The target was prefoldin subunit 2 from Oomycota.

Target sequence: MADSITEQQVIATYKAMRAEVRQLAEKIAELEVETTEHERVIQTLKDLPATRKAYRMVGGVLVERTVAEVLPAVTSNRDGIAQVLTQLNESIKQKEESANEWQRKYNIQTQQ

Starting minibinder sequence: GMTEKDYEKLKKEVIEKVKELENKELAKDILDFLSKIEEAKEGKKVDVMIFPVPPGSKKEDRIVDEIIELLRKMLKYIREN

This is the structural model for those sequences.
């Protein structure tokens, strides 16, 4: 008896796997929106003089900055988000494959 | 302290002053920023938001300074409540 898992446990495990995939997809979507916002800011700032005023919200406080201060920080943040997105896209693929393997192993029907 | 009614008045003032701006791209940026402040008020996590302020006429620069002060008051309310 190497496998004593119940049908209820098999279905519950599958649902948890799909929930995890959905949570990853939601996180990816959030980061893609954040990347788009950063890209818009970068495109606006890149052609402005380094001394031009820009406002940044830091901890709920509106702080006056310059393009010279902001552009490198926003660019670094965008690059960091892109790296996380690459990792999450790889993770979601692995999680989807695991869920599909589980579904096939136990012949789980995904009605309706 | 500032009340919720005072906060809503500040928000309406920002919206009205934005209509006075000649730079419509700046106006849109400020309104987008106001929307982010509303998300923060609802308890959502709001990361750093940045909007550039291009030079304008002396009149327009004064309007922008007034808008910035209104936004600071709104953010203070959120921090304190």
């Amino acid at each position: 008896m190497a496998d004593s898992i119940t049908e209820q446990q098999v279905i519950a495990t599958y649902k948890a796997m799909r929930a995890e995939v959905r949570q990853l997809a939601e996180k990816i979507a959030e980061l893609e929106v954040e990347t788009t916002e950063h890209e818009r800011v970068i495109q606006t700032l890149k052609d402005l003089p380094a001394t031009r005023k820009a406002y940044r919200m830091v901890g709920g406080v509106l702080v006056e900055r310059t393009v010279a201060e902001v552009l490198p920080a926003v660019t670094s943040n965008r690059d960091g988000i892109a790296q996380v997105l690459t990792q999450l896209n790889e993770s979601i693929k692995q999680k989807e494959e695991s869920a599909n393997e589980w579904q096939r192993k136990y012949n789980i029907q995904t009605q309706q | 302290g500032m009340t919720e009614k005072d906060y809503e008045k500040l928000k309406k003032e920002v919206i009205e002053k934005v209509k006075e701006l000649e730079n419509k791209e700046l106006a849109k940026d400020i309104l987008d920023f106001l929307s982010k402040i509303e998300e923060a008020k609802e308890g959502k996590k709001v990361d750093v938001m940045i909007f550039p302020v291009p030079p304008g006429s002396k009149k327009e620069d004064r309007i922008v300074d007034e808008i910035i002060e209104l936004l600071r008051k709104m953010l203070k309310y959120i921090r304190e409540n």

Every structure and binding outcome described here was predicted by computation, not measured.

The first mutant carried F51M and I68W. In the starting binder, which served as the template, strand residue Phe51 shared a backbone hydrogen bond with target Tyr55 and lay against it, while Ile68 in helix 3 touched target Tyr55 and Leu62. Computed binding went down sharply. The binder could not be placed reliably, so no new contacts could be read. Tryptophan may have crowded the interface, but neither mutation could be blamed alone.

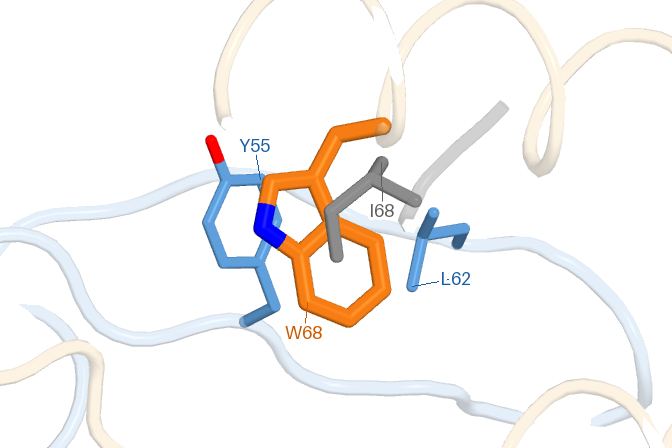
I68W beside target Tyr55 and Leu62, with the old side chain gray, the new one orange and target residues blue. Only one of the repeated predictions is pictured each time, with dashes for its possible hydrogen bonds; the text counts only contacts that most of the models share.

V48I and F51L changed loop residue Val48, which touched target Arg56, and the phenylalanine against target Tyr55. The pair was predicted to be harmless but no better, so the template stayed. Ile48 met target Glu37, His38 and Val41, while Leu51 kept only the backbone bond to Tyr55. Gains and losses in packing may have cancelled.

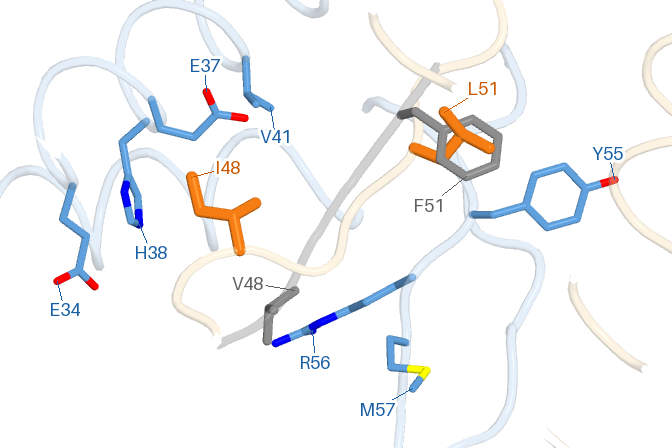
V48I and F51L with target Glu37, His38, Val41, Tyr55 and Arg56.

Next came P52F and R72F. Binder Pro52 rested on target Thr44 and Leu48, and Arg72 touched target Leu62 and hydrogen-bonded to its backbone. The modelled interaction got weaker. No dependable arrangement emerged, although a phenylalanine side chain cannot supply arginine's hydrogen bond and may have been too large for proline's place.

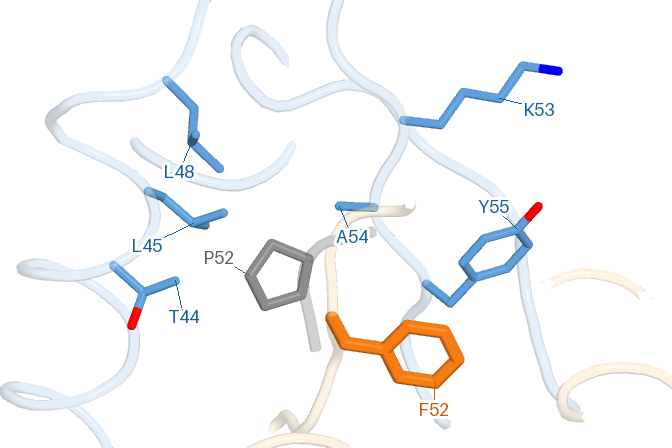
P52F among target Thr44, Leu45, Leu48 and Tyr55.

D47K reversed the charge of binder Asp47, which sat near the similarly negative target Glu34, and F51R replaced the ring against target Tyr55. Together they were predicted to be very harmful. The complex was too uncertain to interpret, but a charged arginine in a largely nonpolar contact could have outweighed any relief of repulsion.

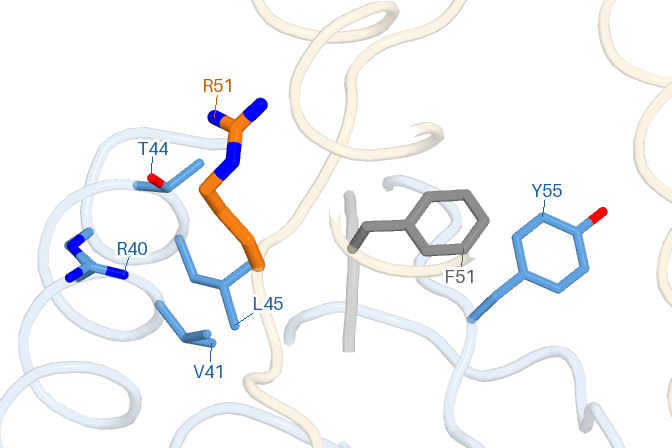
F51R laid onto the template's pose, with target Arg40, Val41, Thr44, Leu45 and Tyr55.

The same binder residues, beside target Glu34 and Tyr55, were then changed by D47P and F51L. Computed binding went up, and this mutant became the template. Pro47 lay against target Glu34, and Leu51 retained the backbone bond. Since F51L had brought no gain alongside V48I, removing the repulsion was a plausible explanation, though it was not tested alone.

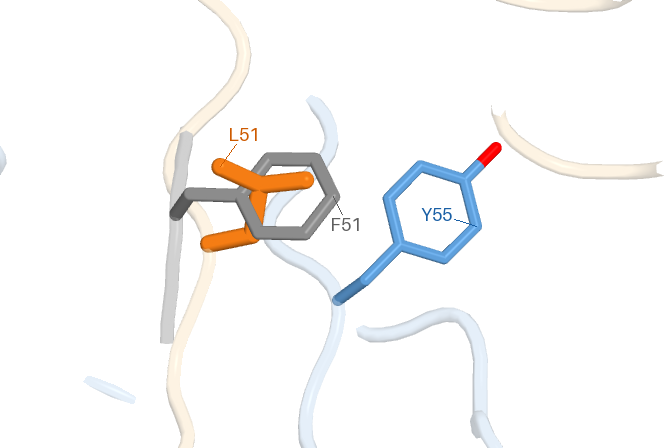
F51L beside target Tyr55.

V53D altered a binder loop valine that hydrogen-bonded through its backbone to target Arg52 and Lys53 and leaned on Lys53 and Tyr55. The mutation was predicted to be harmful. Asp53 only grazed target Arg52, the binder shifted, and its Met49 lost a backbone bond to target Met57. Valine's nonpolar packing probably helped hold the neighboring strand in place.

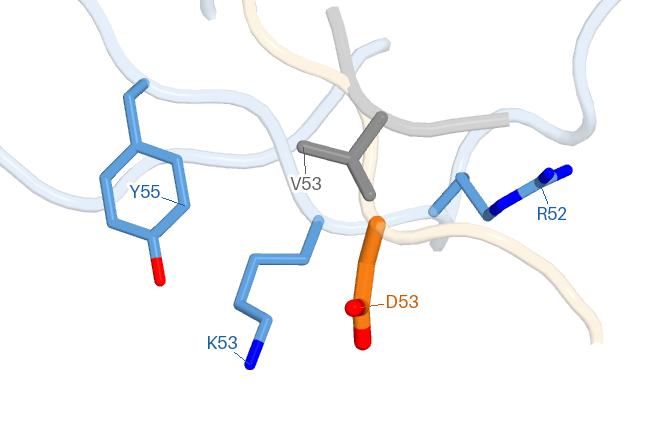
V53D with target Arg52, Lys53 and Tyr55.

A40L enlarged an alanine in the binder's helix 2 that had no consistent target contact. The modelled interaction got stronger, and the mutation was carried forward. Leu40 merely brushed target Met57, and binder Arg72 lost its packing against target Leu62. Leucine may have filled space at the interface's edge, but the contacts did not really explain the gain.

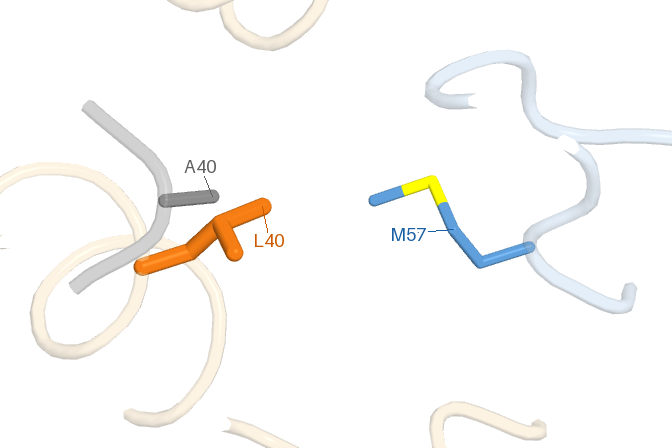
A40L near target Met57.

P47A and I68V trimmed two binder residues: Pro47, against target Glu34 and Glu37, and Ile68, against target Tyr55 and Leu62. Computed binding held steady, and neither mutation was kept. Ala47 still reached Glu34 and Val68 still reached Tyr55, while binder Pro54 and Pro55 gained contacts. This suggested that the proline ring at position 47 was not essential.

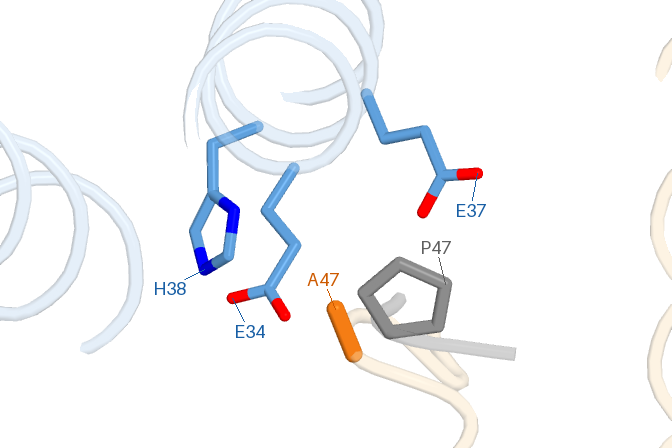
P47A with target Glu34, Glu37 and His38.

Another mutant combined L40H, at the leucine lightly touching target Met57, with R72E, at the arginine bonded to the backbone of target Leu62. Computed binding went down. His40 settled against Met57, but Glu72 lost the hydrogen bond and scarcely reached Leu62. A charged glutamate side chain cannot donate to a backbone carbonyl, a likely cost, although histidine may also have contributed.

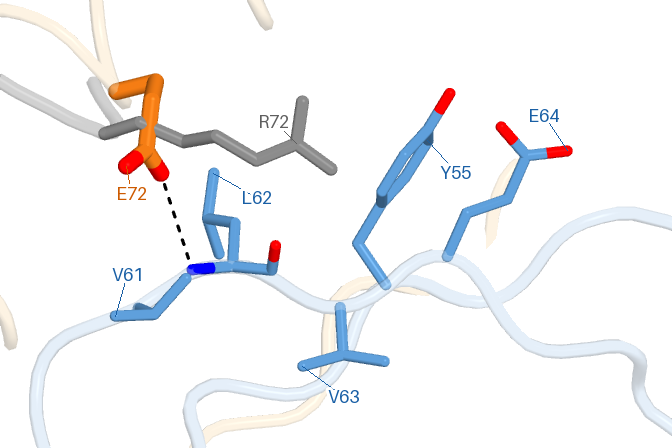
R72E with target Tyr55, Val61, Leu62, Val63 and Glu64.

I68V was then made alone, shortening the isoleucine that touched target Tyr55 and Leu62. It was predicted to be harmless, and the template was unchanged. Val68 kept only the Tyr55 contact, while binder Pro54 and Pro55 met target Leu48 and Pro49, respectively. A smaller nonpolar residue apparently sufficed here.

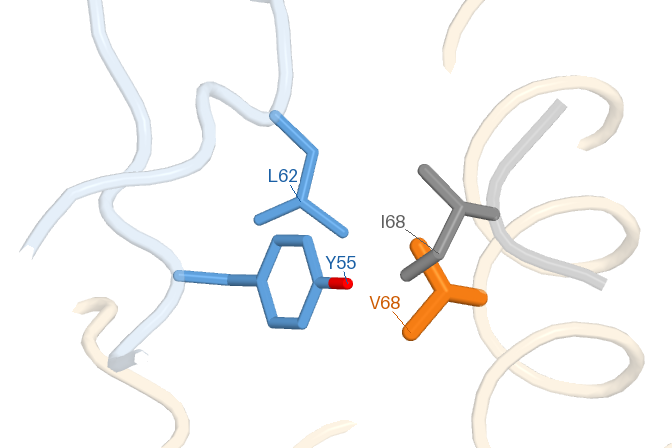
I68V beside target Tyr55 and Leu62.

I50V and R79E followed. Binder Ile50 sat among target Val41, Arg56, Val70 and Val74, while Arg79 touched target Gly60 and Val61 and bonded to the Gly60 backbone. The pair was predicted to be helpful and entered the template. Val50 exchanged target Val74 for Leu45, binder Val48 picked up Val74, and Glu79 hardly touched Gly60. The smaller valine may have seated the strand better, though the two mutations' effects were not separated.

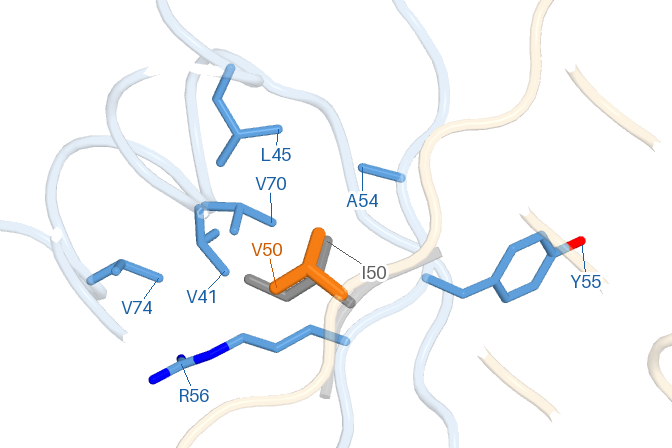
I50V among target Val41, Leu45, Arg56, Val70 and Val74.

F33W enlarged the helix 2 ring resting on target Leu62, and L51I changed the strand residue backbone-bonded to target Tyr55. The modelled interaction got much weaker. Both new residues kept those contacts, but binder Lys45 lost salt bridges to target Glu30 and Glu34, and Val48 left target Val74. Extra bulk or altered branching may have disturbed the fit, yet the local contacts did not explain so large a drop.

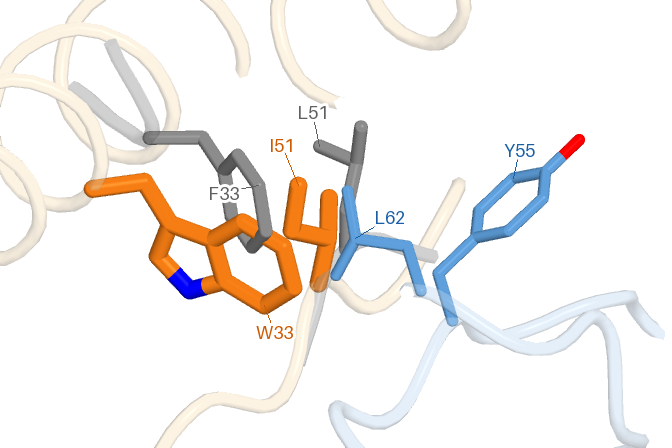
L51I and F33W with target Tyr55 and Leu62.

P54K and D65V replaced a loop proline lying against target Arg52 and a helix 3 aspartate just within reach of target Tyr55. Computed binding was essentially unchanged, so the template stayed. Lys54 still touched Arg52, and Val65 made no lasting target contact. Both positions seemed peripheral enough to tolerate different chemistry.

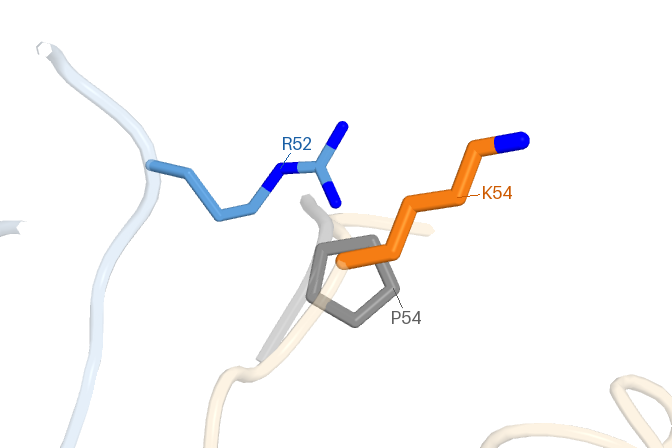
P54K beside target Arg52.

F33V shrank the ring on target Leu62, while V50W enlarged the valine among target Val41, Leu45, Arg56 and Val70. This combination was predicted to be harmful. The binder moved: Val33 met target Met57, and Trp50 traded target Val41 and Leu45 for Ala73 and Val74. The salt bridges of binder Lys45 also disappeared. Tryptophan was probably too large for the valine's pocket, although losing Phe33 could have mattered too.

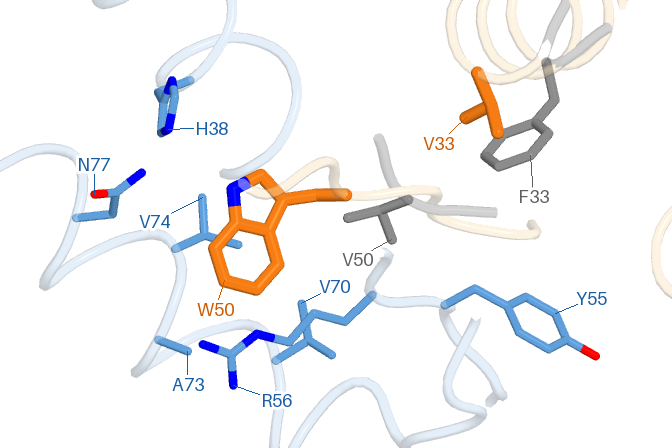
V50W and F33V with target Arg56, Val70, Ala73 and Val74.

In the binder's helix 3, L71F changed a leucine that only skimmed target Leu62, and L75A changed one resting on target Met57. Computed binding went up, making this mutant the template. Phe71 made fuller contact with Leu62, Ala75 still touched Met57, and binder Pro52 gained target Leu45. Redistributing bulk along the helix may have improved its fit against the target's strands.

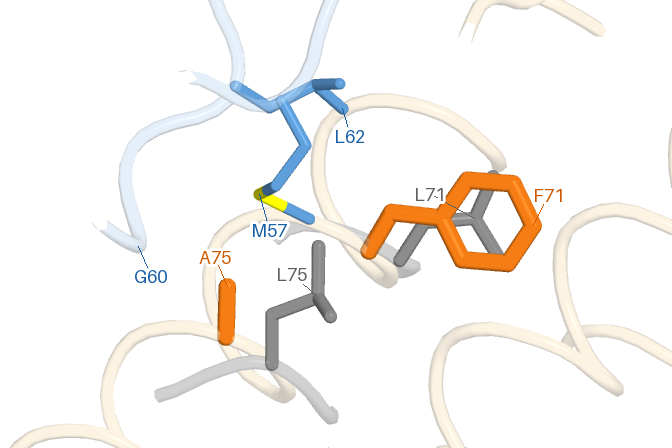
L75A and L71F with target Met57, Gly60 and Leu62.

V50L lengthened the valine touching target Val41, Leu45 and Val70, and L51F restored phenylalanine at the backbone bond to target Tyr55. The modelled interaction weakened. Phe51 regained packing against Tyr55, but Leu50 exchanged target Val70 for Arg56, and binder Val48, Pro52 and Pro54 lost contacts. A bulkier strand seemed to sit less well along its length.

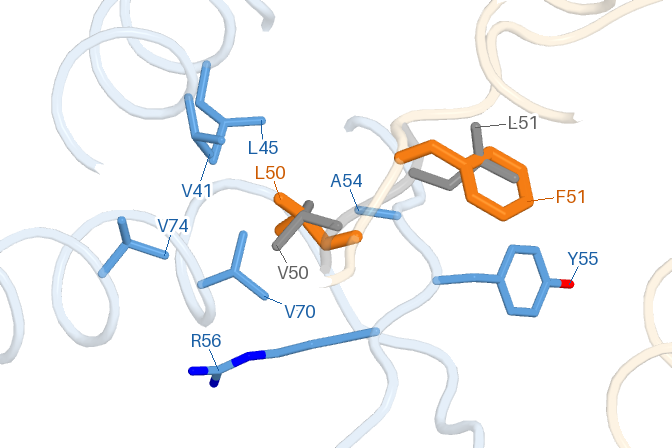
V50L and L51F with target Val41, Leu45, Tyr55, Arg56 and Val70.

F71I removed the aromatic ring lying against target Leu62. The mutation was predicted to be harmless, but it was not adopted. Ile71 maintained the contact, suggesting that nonpolar packing mattered more here than aromaticity.

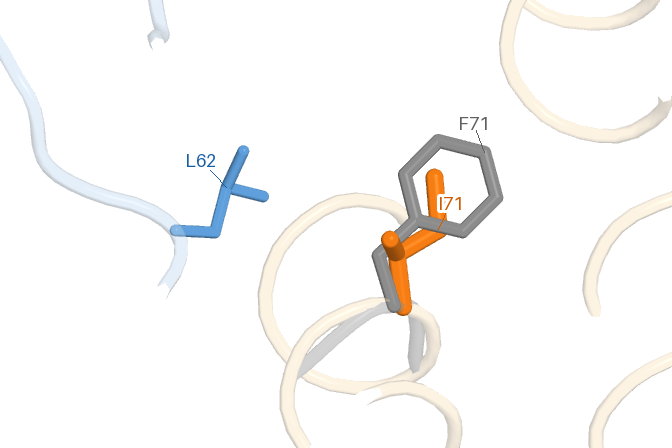
F71I beside target Leu62.

L40F and I68L changed the leucine at the fringe of target Met57 and the isoleucine on target Tyr55 and Leu62. Computed binding fell. Phe40 reached target Gly59 and Gly60, and Leu68 kept its predecessor's partners, but target Leu62 lost both its contact with binder Phe71 and its hydrogen bond from Arg72. Either mutation might have nudged helix 3 out of position.

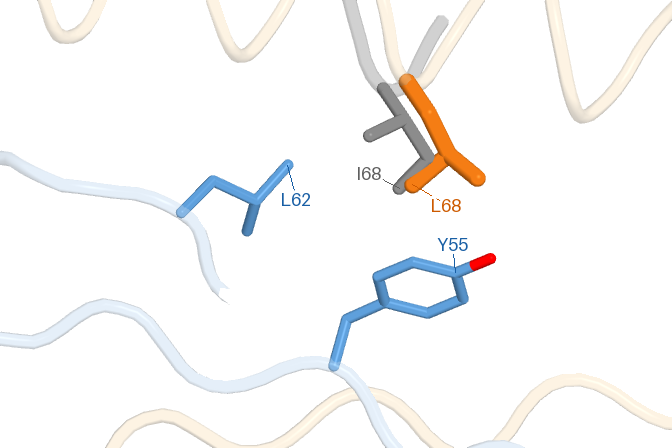
I68L beside target Tyr55 and Leu62.

The best design overall carried A40L, D47P, I50V, F51L, L71F, L75A and R79E. Its interface was modelled with confidence, and its predicted binding was far stronger than the starting binder's.

Final sequence: GMTEKDYEKLKKEVIEKVKELENKELAKDILDFLSKIEELKEGKKVPVMVLPVPPGSKKEDRIVDEIIELFRKMAKYIEEN

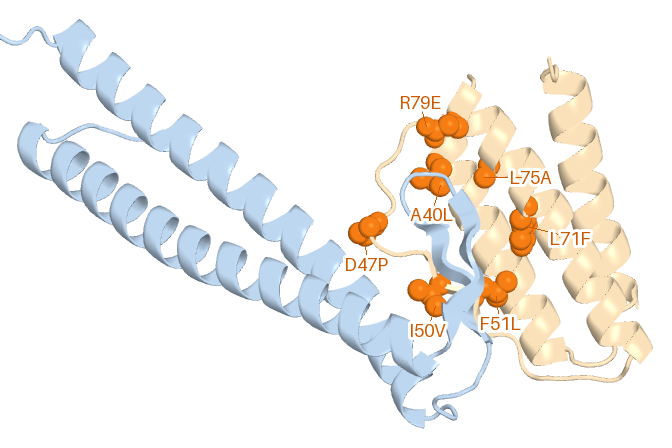
The whole final complex, with the target pale blue, the binder pale orange and side chains that differ from the start as orange spheres.

The predictions favored a binder that paired edge to edge with a target strand, through backbone hydrogen bonds from binder Met49, Leu51 and Val53 to target Met57, Tyr55 and Lys53. Modest nonpolar side chains suited this stretch: Val48 against target Glu37, His38, Val41 and Val74; Val50 among target Val41, Leu45 and Val70; and Pro52 against target Leu45 and Leu48. Near target Glu34, an uncharged proline or alanine served at binder position 47.

The favored designs also covered target Tyr55, Met57 and Leu62 with nonpolar residues from their helices: Phe33, Leu40 at the edge, isoleucine or valine at 68, phenylalanine or isoleucine at 71, and Ala75. Binder Arg72 added a hydrogen bond to the target's backbone, while positions 54 and 65 tolerated change.

The clearest thing to avoid was aspartate at binder position 53. With less certainty, because the mutations came in pairs, the predictions also disfavored large aromatics at 50, 52 or 68, methionine, arginine or isoleucine at 51, and replacing Phe33 or Arg72.